The target is a gluconate 2-dehydrogenase subunit 3 family protein from Cytophagia, or possibly one domain of it.

Target sequence: MQRRELLKRLALGAGAVVALPTWANAWSSSKLVSSGVFSSLEQGLLSSIAGTFIPEGKNEPGAIGLEVDKFLDRLFADCYTEEDQQKIKEGMTLLNSTAKTSYKKPFSECTQAQRESLLIGFSEPSTADKEWFYDTLKKETIRGYTTSEYVMVNHYDYVMAPGHYDGCVDVVEA

Starting minibinder: GKRRYFEQEWSLPNVTLEEVKAIYDYWANRLRAQGLLRAAEESRDEDGNPVYTITTPDSELILILEDGRLYLIVRNFFDVQ

Co-folded model of the target and the binder:
Amino acid sequence: MQRRELLKRLALGAGAVVALPTWANAWSSSKLVSSGVFSSLEQGLLSSIAGTFIPEGKNEPGAIGLEVDKFLDRLFADCYTEEDQQKIKEGMTLLNSTAKTSYKKPFSECTQAQRESLLIGFSEPSTADKEWFYDTLKKETIRGYTTSEYVMVNHYDYVMAPGHYDGCVDVVEA
Amino acid sequence: GKRRYFEQEWSLPNVTLEEVKAIYDYWANRLRAQGLLRAAEESRDEDGNPVYTITTPDSELILILEDGRLYLIVRNFFDVQ
């Protein structure tokens, strides 16, 4: 009985009838701290990009609800080179300026369909840097979302909080 | 290229072994259905605590039950160019 109920809670994204499981609310955490690498504007763009790839649903949180932007911030700061960090920043700047040209508003204020169209434009043959930007943000958004999903299965209103992280570690065997 | 990983850890008190096994079985089965399961192993750490490890091409999900506290650890692997 309890195993079946636990599996239902883990498998369901909906909290409409049943409150979040007590154990889900008790996860011990320390916050993922902003790296200082990305400005407030850039952090907002990471959030909007992640939310475009994995939108918020009625019964399941999207990338914004699982704070995938904080995962991306730390991952890019700790595990990507400064050159690649700069390419990410430049891609976001170009994406945002393209949004302003195409839709007369910043990327974050565009509709889901508009944001999808802008991102798809980066995946089409144009430059290697635009394609790399698109592929990287998509791949790492999915990774961040999957990581967060392991600890929770509930609706938008649960609080996601990692307890600890070790930065980026090289896999080396003596 | 070399591989690196980014590791995050969560913990939760007052978790039974049955509950840990349920979480492990759920993710192992779901990842298997998606064709992403490379390994699912049960072991023990140096102190005898139960350890459950799920491996995919790009990640490890590790569950450790110590004195009624569940530690959930996720390692995400990537290649450095």
């Amino acid at each position: 009985m309890q195993r079946r109920e636990l599996l239902k809670r883990l498998a369901l994204g909906a909290g409409a009838v049943v409150a979040l499981p007590t154990w889900a609310n008790a996860w011990s955490s320390s916050k993922l701290v902003s790296s200082g690498v990305f400005s407030s504007l850039e952090q907002g763009l990471l959030s909007s990009i992640a939310g475009t790839f994995i939108p918020e649903g009625k019964n399941e949180p999207g990338a914004i609800g699982l704070e995938v932007d904080k995962f991306l911030d730390r991952l890019f700061a700790d595990c990507y080179t400064e050159e690649d960090q700069q390419k990410i920043k430049e891609g976001m700047t170009l994406l945002n300026s393209t949004a302003k040209t195409s839709y007369k508003k910043p990327f974050s204020e565009c509709t889901q369909a508009q944001r999808e169209s802008l991102l798809i434009g980066f995946s089409e043959p144009s430059t290697a840097d635009k394609e790399w930007f698109y592929d990287t943000l998509k791949k790492e958004t999915i990774r961040g979302y999957t990581t967060s999903e392991y600890v929770m299965v509930n609706h938008y209103d649960y609080v996601m909080a990692p307890g600890h992280y070790d930065g980026c570690v090289d896999v080396v065997e003596a | 290229g070399k591989r690196r990983y980014f590791e995050q850890e969560w913990s939760l008190p007052n978790v039974t072994l049955e509950e840990v096994k349920a979480i492990y079985d759920y993710w192992a089965n779901r990842l298997r259905a998606q064709g992403l399961l490379r390994a699912a192993e049960e072991s023990r750490d140096e102190d005898g605590n139960p350890v459950y490890t799920i491996t995919t091409p790009d990640s490890e999900l590790i569950l450790i039950l110590e004195d009624g506290r569940l530690y959930l650890i996720v390692r995400n692997f990537f290649d450095v160019q």

All structures here are predictions, and the binding outcomes are computed from them, not measured.

Q: Binder F78 rests against target L75 and R143, while binder Q34, in the first helix, has no steady partner. Is the Q34D, F78I variant predicted to weaken or strengthen association with the target?

A: It strengthens it greatly in the prediction, and becomes the template, the design on which further edits are made. Binder I78 keeps both contacts and adds target C79, and binder D58 gains a salt bridge to target R143. Binder E9 loses a backbone hydrogen bond to target H164, and binder L72 leaves target Y150. The smaller, branched isoleucine may fit better than a ring, though the two edits are not tested apart.

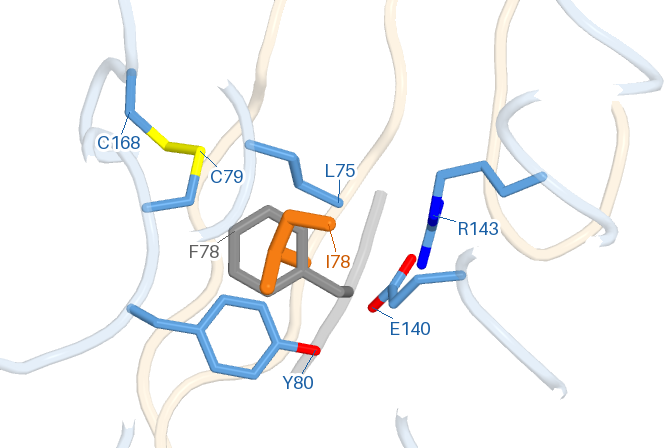
F78I near target L75, C79 and R143, with the old side chain gray, the new one orange and target residues blue. These views use one predicted model apiece and draw its polar contacts as dashes; the text follows the consensus of the predictions, so the two can differ.

Q: Binder R4, in the first strand, forms a salt bridge with target D170, lies against target C168 and hydrogen-bonds to the backbone of target C79. Binder R69 makes no lasting contact. Would the binder be expected to bind better or worse after R4A and R69Q?

A: Much worse, apparently, and no reliable bound arrangement emerges. Alanine has neither arginine's reach nor its charge, which makes R4A the likelier cause.

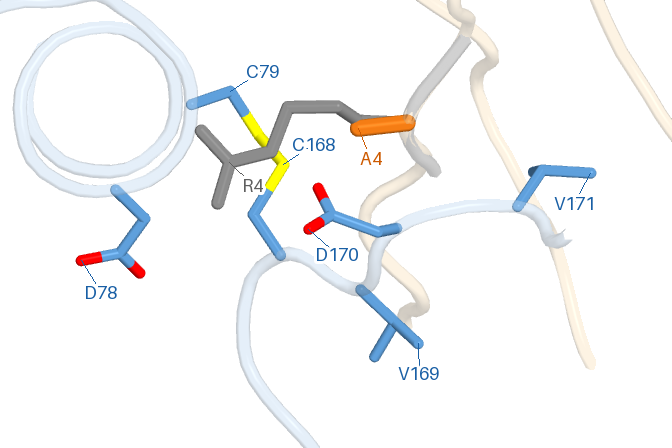
R4A laid onto the template's pose, near target C79, C168 and D170.

Q: Binder R3 pairs its backbone with target V171 and leans on it, while binder Q8 grazes target L32, F71 and T147. Do R3Y and Q8F strengthen predicted binding?

A: No, predicted binding gets far weaker, and the binder's placement is uncertain. A rigid ring may not fit where glutamine sits, but tyrosine could also be a poor substitute for the flexible arginine.

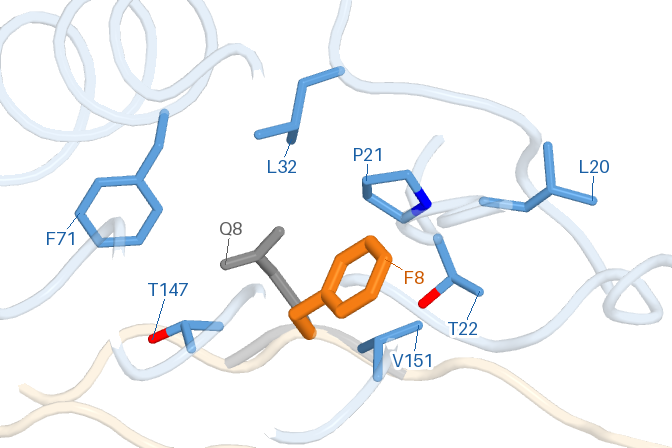
Q8F laid onto the template's pose, near target L32, F71 and T147.

Q: Binder W10 nestles against target T147, V151 and M160, and binder L61 meets target Y150. Does the W10L, L61M variant weaken or strengthen the modelled association?

A: It weakens it sharply in the model, leaving no trustworthy complex. Leucine probably cannot cover the largely nonpolar patch that tryptophan spans, though the methionine may contribute.

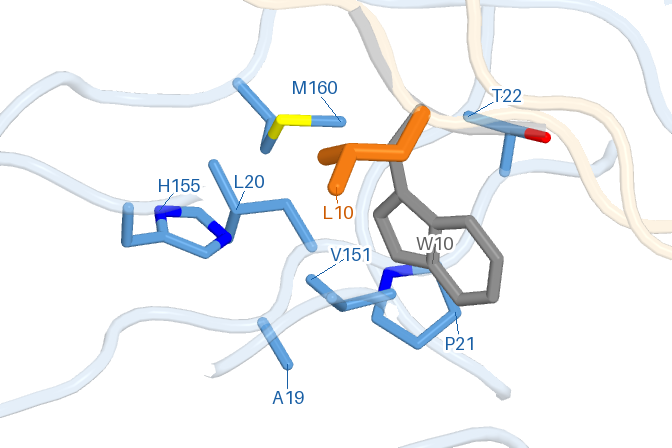
W10L laid onto the template's pose, near target V151 and M160.

Q: Binder Y5 lies across target V169 and V171, and binder L31 just brushes target Y150. Would predicted binding be better or worse after Y5T and L31M?

A: Worse, as computed, and the binder shifts. Its T5 keeps the backbone hydrogen bond to target V169 but loses the packing on both valines, while its M31 still only brushes target Y150. Binder I23 trades target N154 for V153, binder D58 loses its salt bridge, and binder F77 leaves target V171. Threonine seems too short to cover the valines.

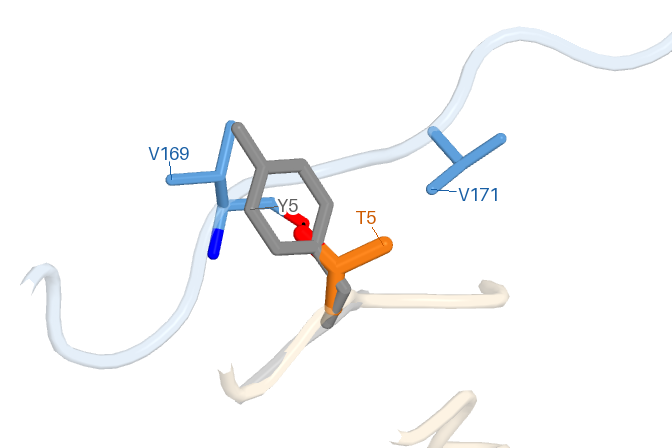
Y5T beside target V169 and V171.

Q: Binder R30 forms a salt bridge with target E149. Binder N76, in the fifth strand, touches target R143 and hydrogen-bonds to target T147. Do R30Y and N76F strengthen modelled binding?

A: No, modelled binding gets much weaker, with no dependable placement. Tyrosine gives up the charge pair, and phenylalanine puts a large ring where a small amide sits. Either could be responsible.

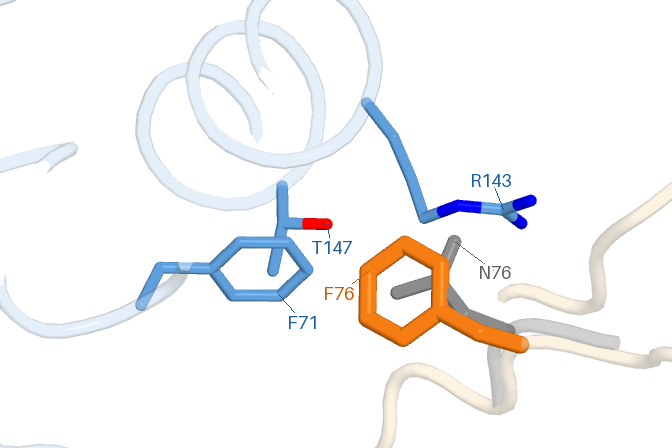
N76F laid onto the template's pose, among target F71, R143 and T147.

Q: Binder R4 holds target C79, C168 and D170, and binder L12 sits against target Y158. Is the R4Q, L12V variant expected to weaken or strengthen the association?

A: It is expected to weaken it greatly, and the contacts cannot be read reliably. Glutamine can hydrogen-bond but, like alanine, cannot form a salt bridge. That is a plausible cause, although this pair alone cannot clear L12V.

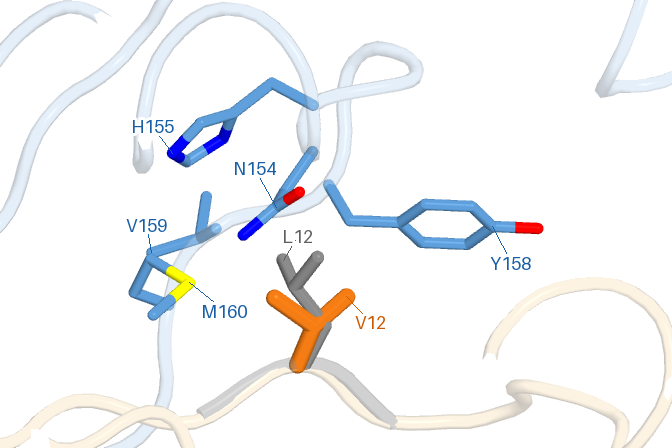
L12V laid onto the template's pose, near target Y158 and M160.

Q: Binder F6 is surrounded by target F71, R74, L75, C79 and Y165, and binder L72 touches target N154. Would the binder be predicted to bind better or worse after F6Y and L72E?

A: Far worse, apparently, with no convincing bound structure. Both edits add polar groups where nonpolar side chains meet the target, and burying a hydroxyl or a charge without a partner is likely to be costly.

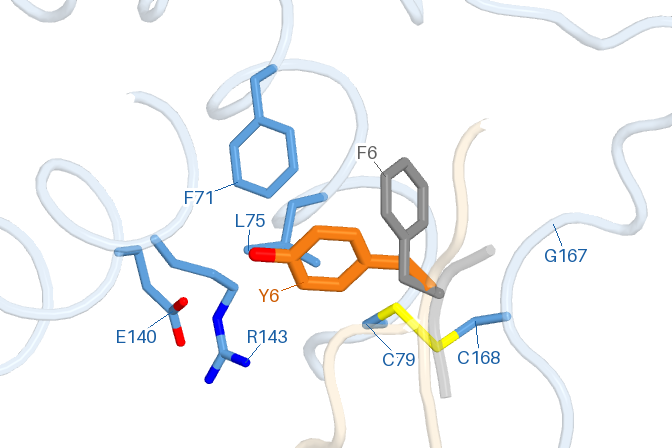
F6Y laid onto the template's pose, near target F71, L75 and C79.

Q: Binder K2 hardly reaches target D170, while binder I78 contacts target L75, C79 and R143. Do K2R and I78F strengthen computed binding?

A: No, computed binding gets weaker, and the binder moves. Its R2 gains a salt bridge to target D170, its E9 gains backbone bonds to target G163 and H164, and its W10 reaches target A161. However, binder F78 touches target C79 and C168, leaving L75 and R143, and binder R3 stops leaning on target V171. Since binder D34 is still present, this supports a preference for isoleucine at 78 without proving it.

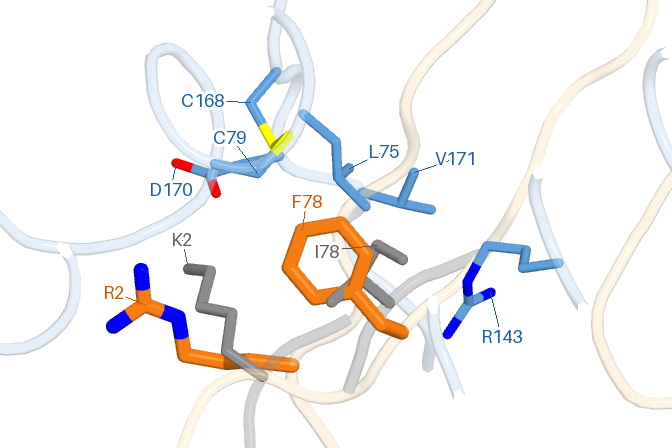
I78F and K2R, with the template laid onto the new pose, near target L75, C79, R143, C168 and D170.

Q: Binder S11 skims target V159 and A161, and binder R30 pairs with target E149. Does the S11Y, R30H variant weaken or strengthen the predicted association?

A: It weakens it severely in the prediction, and where the binder sits is unclear. Histidine is shorter than arginine and mostly neutral, so the salt bridge probably goes, as with R30Y. Tyrosine may also be too bulky at binder position 11.

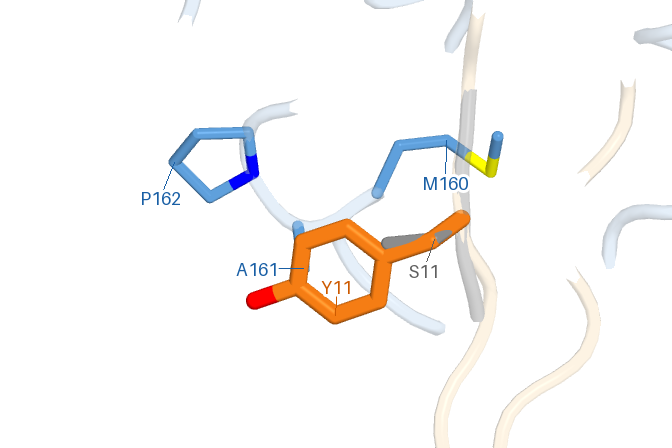
S11Y laid onto the template's pose, beside target M160, A161 and P162.

Q: Binder Y5 covers target V169 and V171, and binder Y26 rests on target V153. Would modelled binding be better or worse after Y5W and Y26M?

A: Much worse in the model, which settles on no clear complex. With threonine and tryptophan both in losing variants, tyrosine may be a good size for binder position 5, but losing the ring at 26 could matter as much.

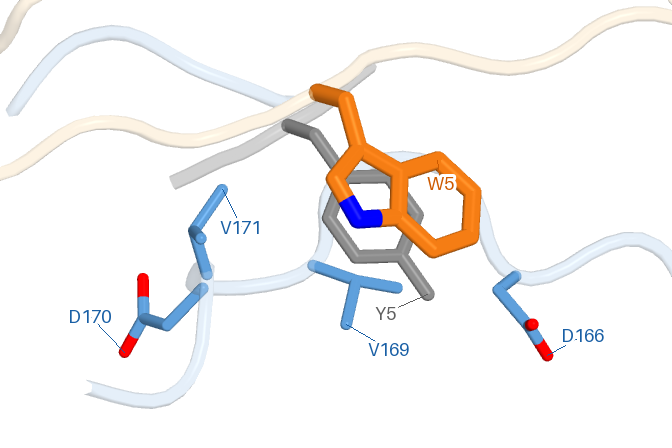
Y5W near target D166, V169 and V171.

Q: Binder V74 lies against target T147 and Y150, while binder E19 has no consistent contact. Do E19K and V74E strengthen predicted binding?

A: No, predicted binding gets far weaker, and no placement is credible. Glutamate would probably have to shed water to occupy the valine's site, though the charge reversal at binder position 19 cannot be excluded.

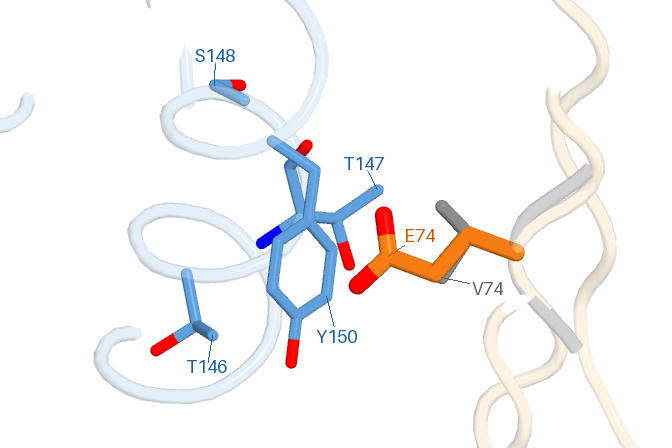
V74E laid onto the template's pose, near target T147 and Y150.

Q: Binder R4 engages target C79, C168 and D170, and binder E7 only grazes target Y165 and G167. Does the R4Y, E7M variant weaken or strengthen the computed association?

A: It weakens it greatly, as computed, leaving the bound geometry unresolved. Small, polar and aromatic replacements for binder R4 have now all fared badly. Each comes with another edit, but together they suggest that its positive charge and reach matter.

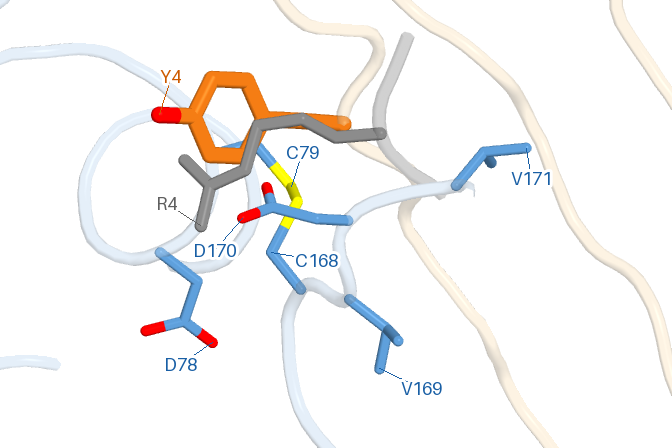
R4Y laid onto the template's pose, near target C79, C168 and D170.

Q: Binder F6 sits among target F71, R74, L75, C79 and Y165, and binder E7 skims target Y165 and G167. Would the binder be expected to bind better or worse after F6V and E7L?

A: Far worse, it appears, with no reliable contacts to inspect. Valine is nonpolar but probably leaves much of the ring's space empty. Taken with F6Y, this suggests a site suited to a large side chain with no polar tip, though neither edit is tested alone.

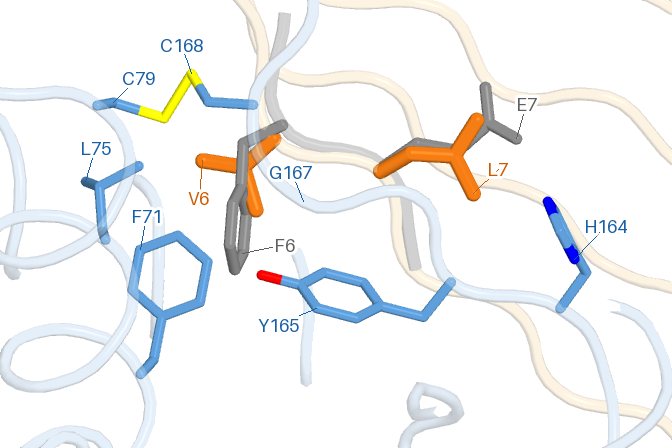
F6V and E7L laid onto the template's pose, near target F71, L75, Y165 and G167.

Q: Binder L12 touches target Y158, and binder E19 has no regular partner. Do L12V and E19D strengthen modelled binding?

A: Yes, they strengthen modelled binding, and this variant becomes the template. Binder V12 touches both Y158 and M160 of the target, and binder D19 hydrogen-bonds to that same Y158. The shorter side chains may let this target loop settle closer, though neither earns the credit alone. Since valine is tolerated here, R4Q looks the likelier cause of the earlier loss with L12V.

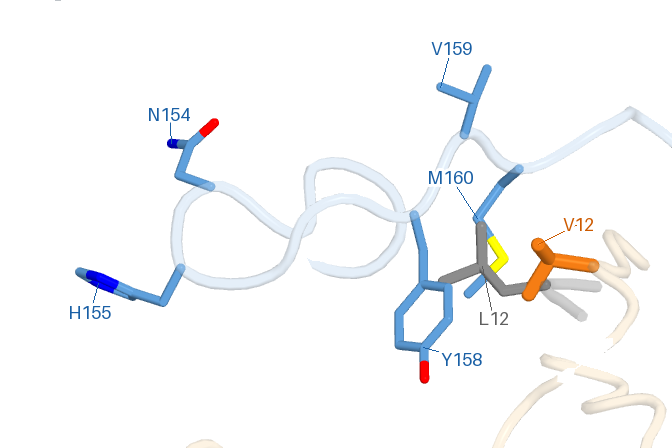
L12V beside target Y158, V159 and M160.

Q: Binder V12 contacts target Y158 and M160, while binder N76 touches target R143 and hydrogen-bonds to target T147. Is the V12A, N76L variant predicted to weaken or strengthen the association?

A: It is predicted to strengthen it, and both edits enter the template. Binder A12 keeps both contacts. Binder L76 gives up the hydrogen bond but stays against target R143 and reaches target F71. Binder L72 also regains target Y150, and binder I78 adds target Y80. Nonpolar packing plausibly outweighs the lost bond, with leucine fitting where phenylalanine may be too large.

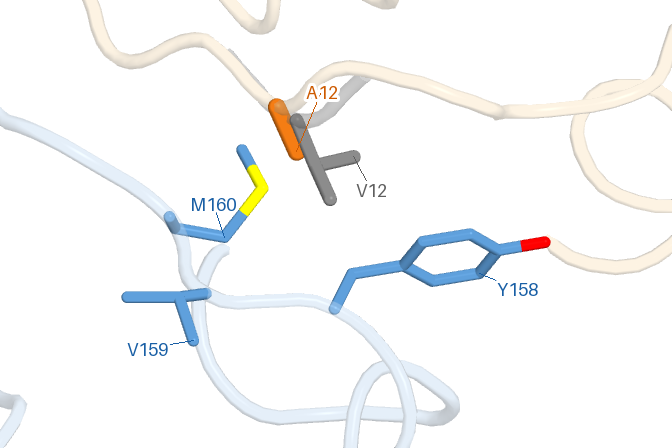
V12A beside target Y158, V159 and M160.

Q: Binder R3 leans on target V171 and pairs with its backbone, and binder S11 now makes a backbone hydrogen bond to target A161. Do R3I and S11V strengthen predicted binding?

A: No, predicted binding gets much weaker, and the binder cannot be placed with assurance. Both new residues could still make backbone bonds, so the contacts do not readily explain the loss.

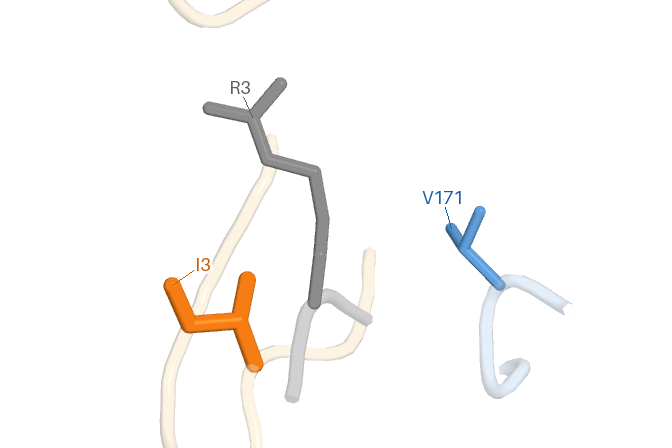
R3I laid onto the template's pose, beside target V171.

The best design is the template reached with V12A and N76L. It differs from the start by L12A, E19D, Q34D, N76L and F78I, and is predicted to bind far better, with a confidently modelled interface.

Final sequence: GKRRYFEQEWSAPNVTLEDVKAIYDYWANRLRADGLLRAAEESRDEDGNPVYTITTPDSELILILEDGRLYLIVRLFIDVQ

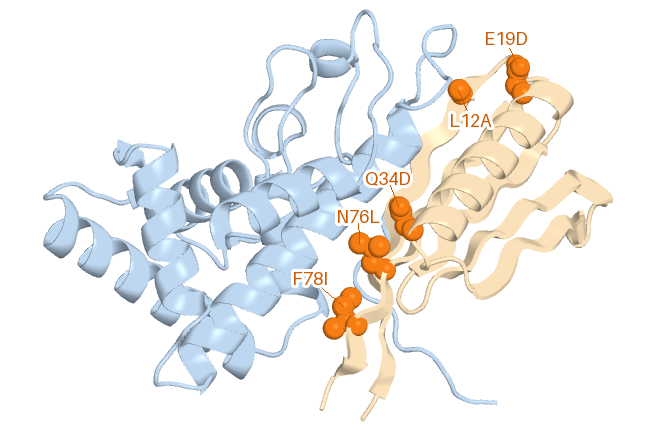
The whole final complex, with the target pale blue, the binder pale orange and side chains that differ from the start as orange spheres.

The predictions favor a binder whose first strand pairs with the target backbone at A161, G163, V169 and V171. Along that binder strand they favor arginine at 4 for target D170, tyrosine at 5 over target V169 and V171, phenylalanine at 6 against target F71, L75 and C79, and tryptophan at 10 against target V151 and M160. A small nonpolar residue at binder position 12, together with aspartate at 19, suits target Y158.

On the binder's fifth strand, they favor medium-sized aliphatic side chains: L72 and V74 against target Y150, L76 against target F71, and I78 against target L75 and C79. Because edits come in pairs, each preference is an inference. With that caution, the predictions argue against removing the binder's charge at 4 or 30, shrinking its interface rings, placing acids at 72 or 74, putting rings at 8, 11, 76 or 78, and casually replacing its R3 or S11.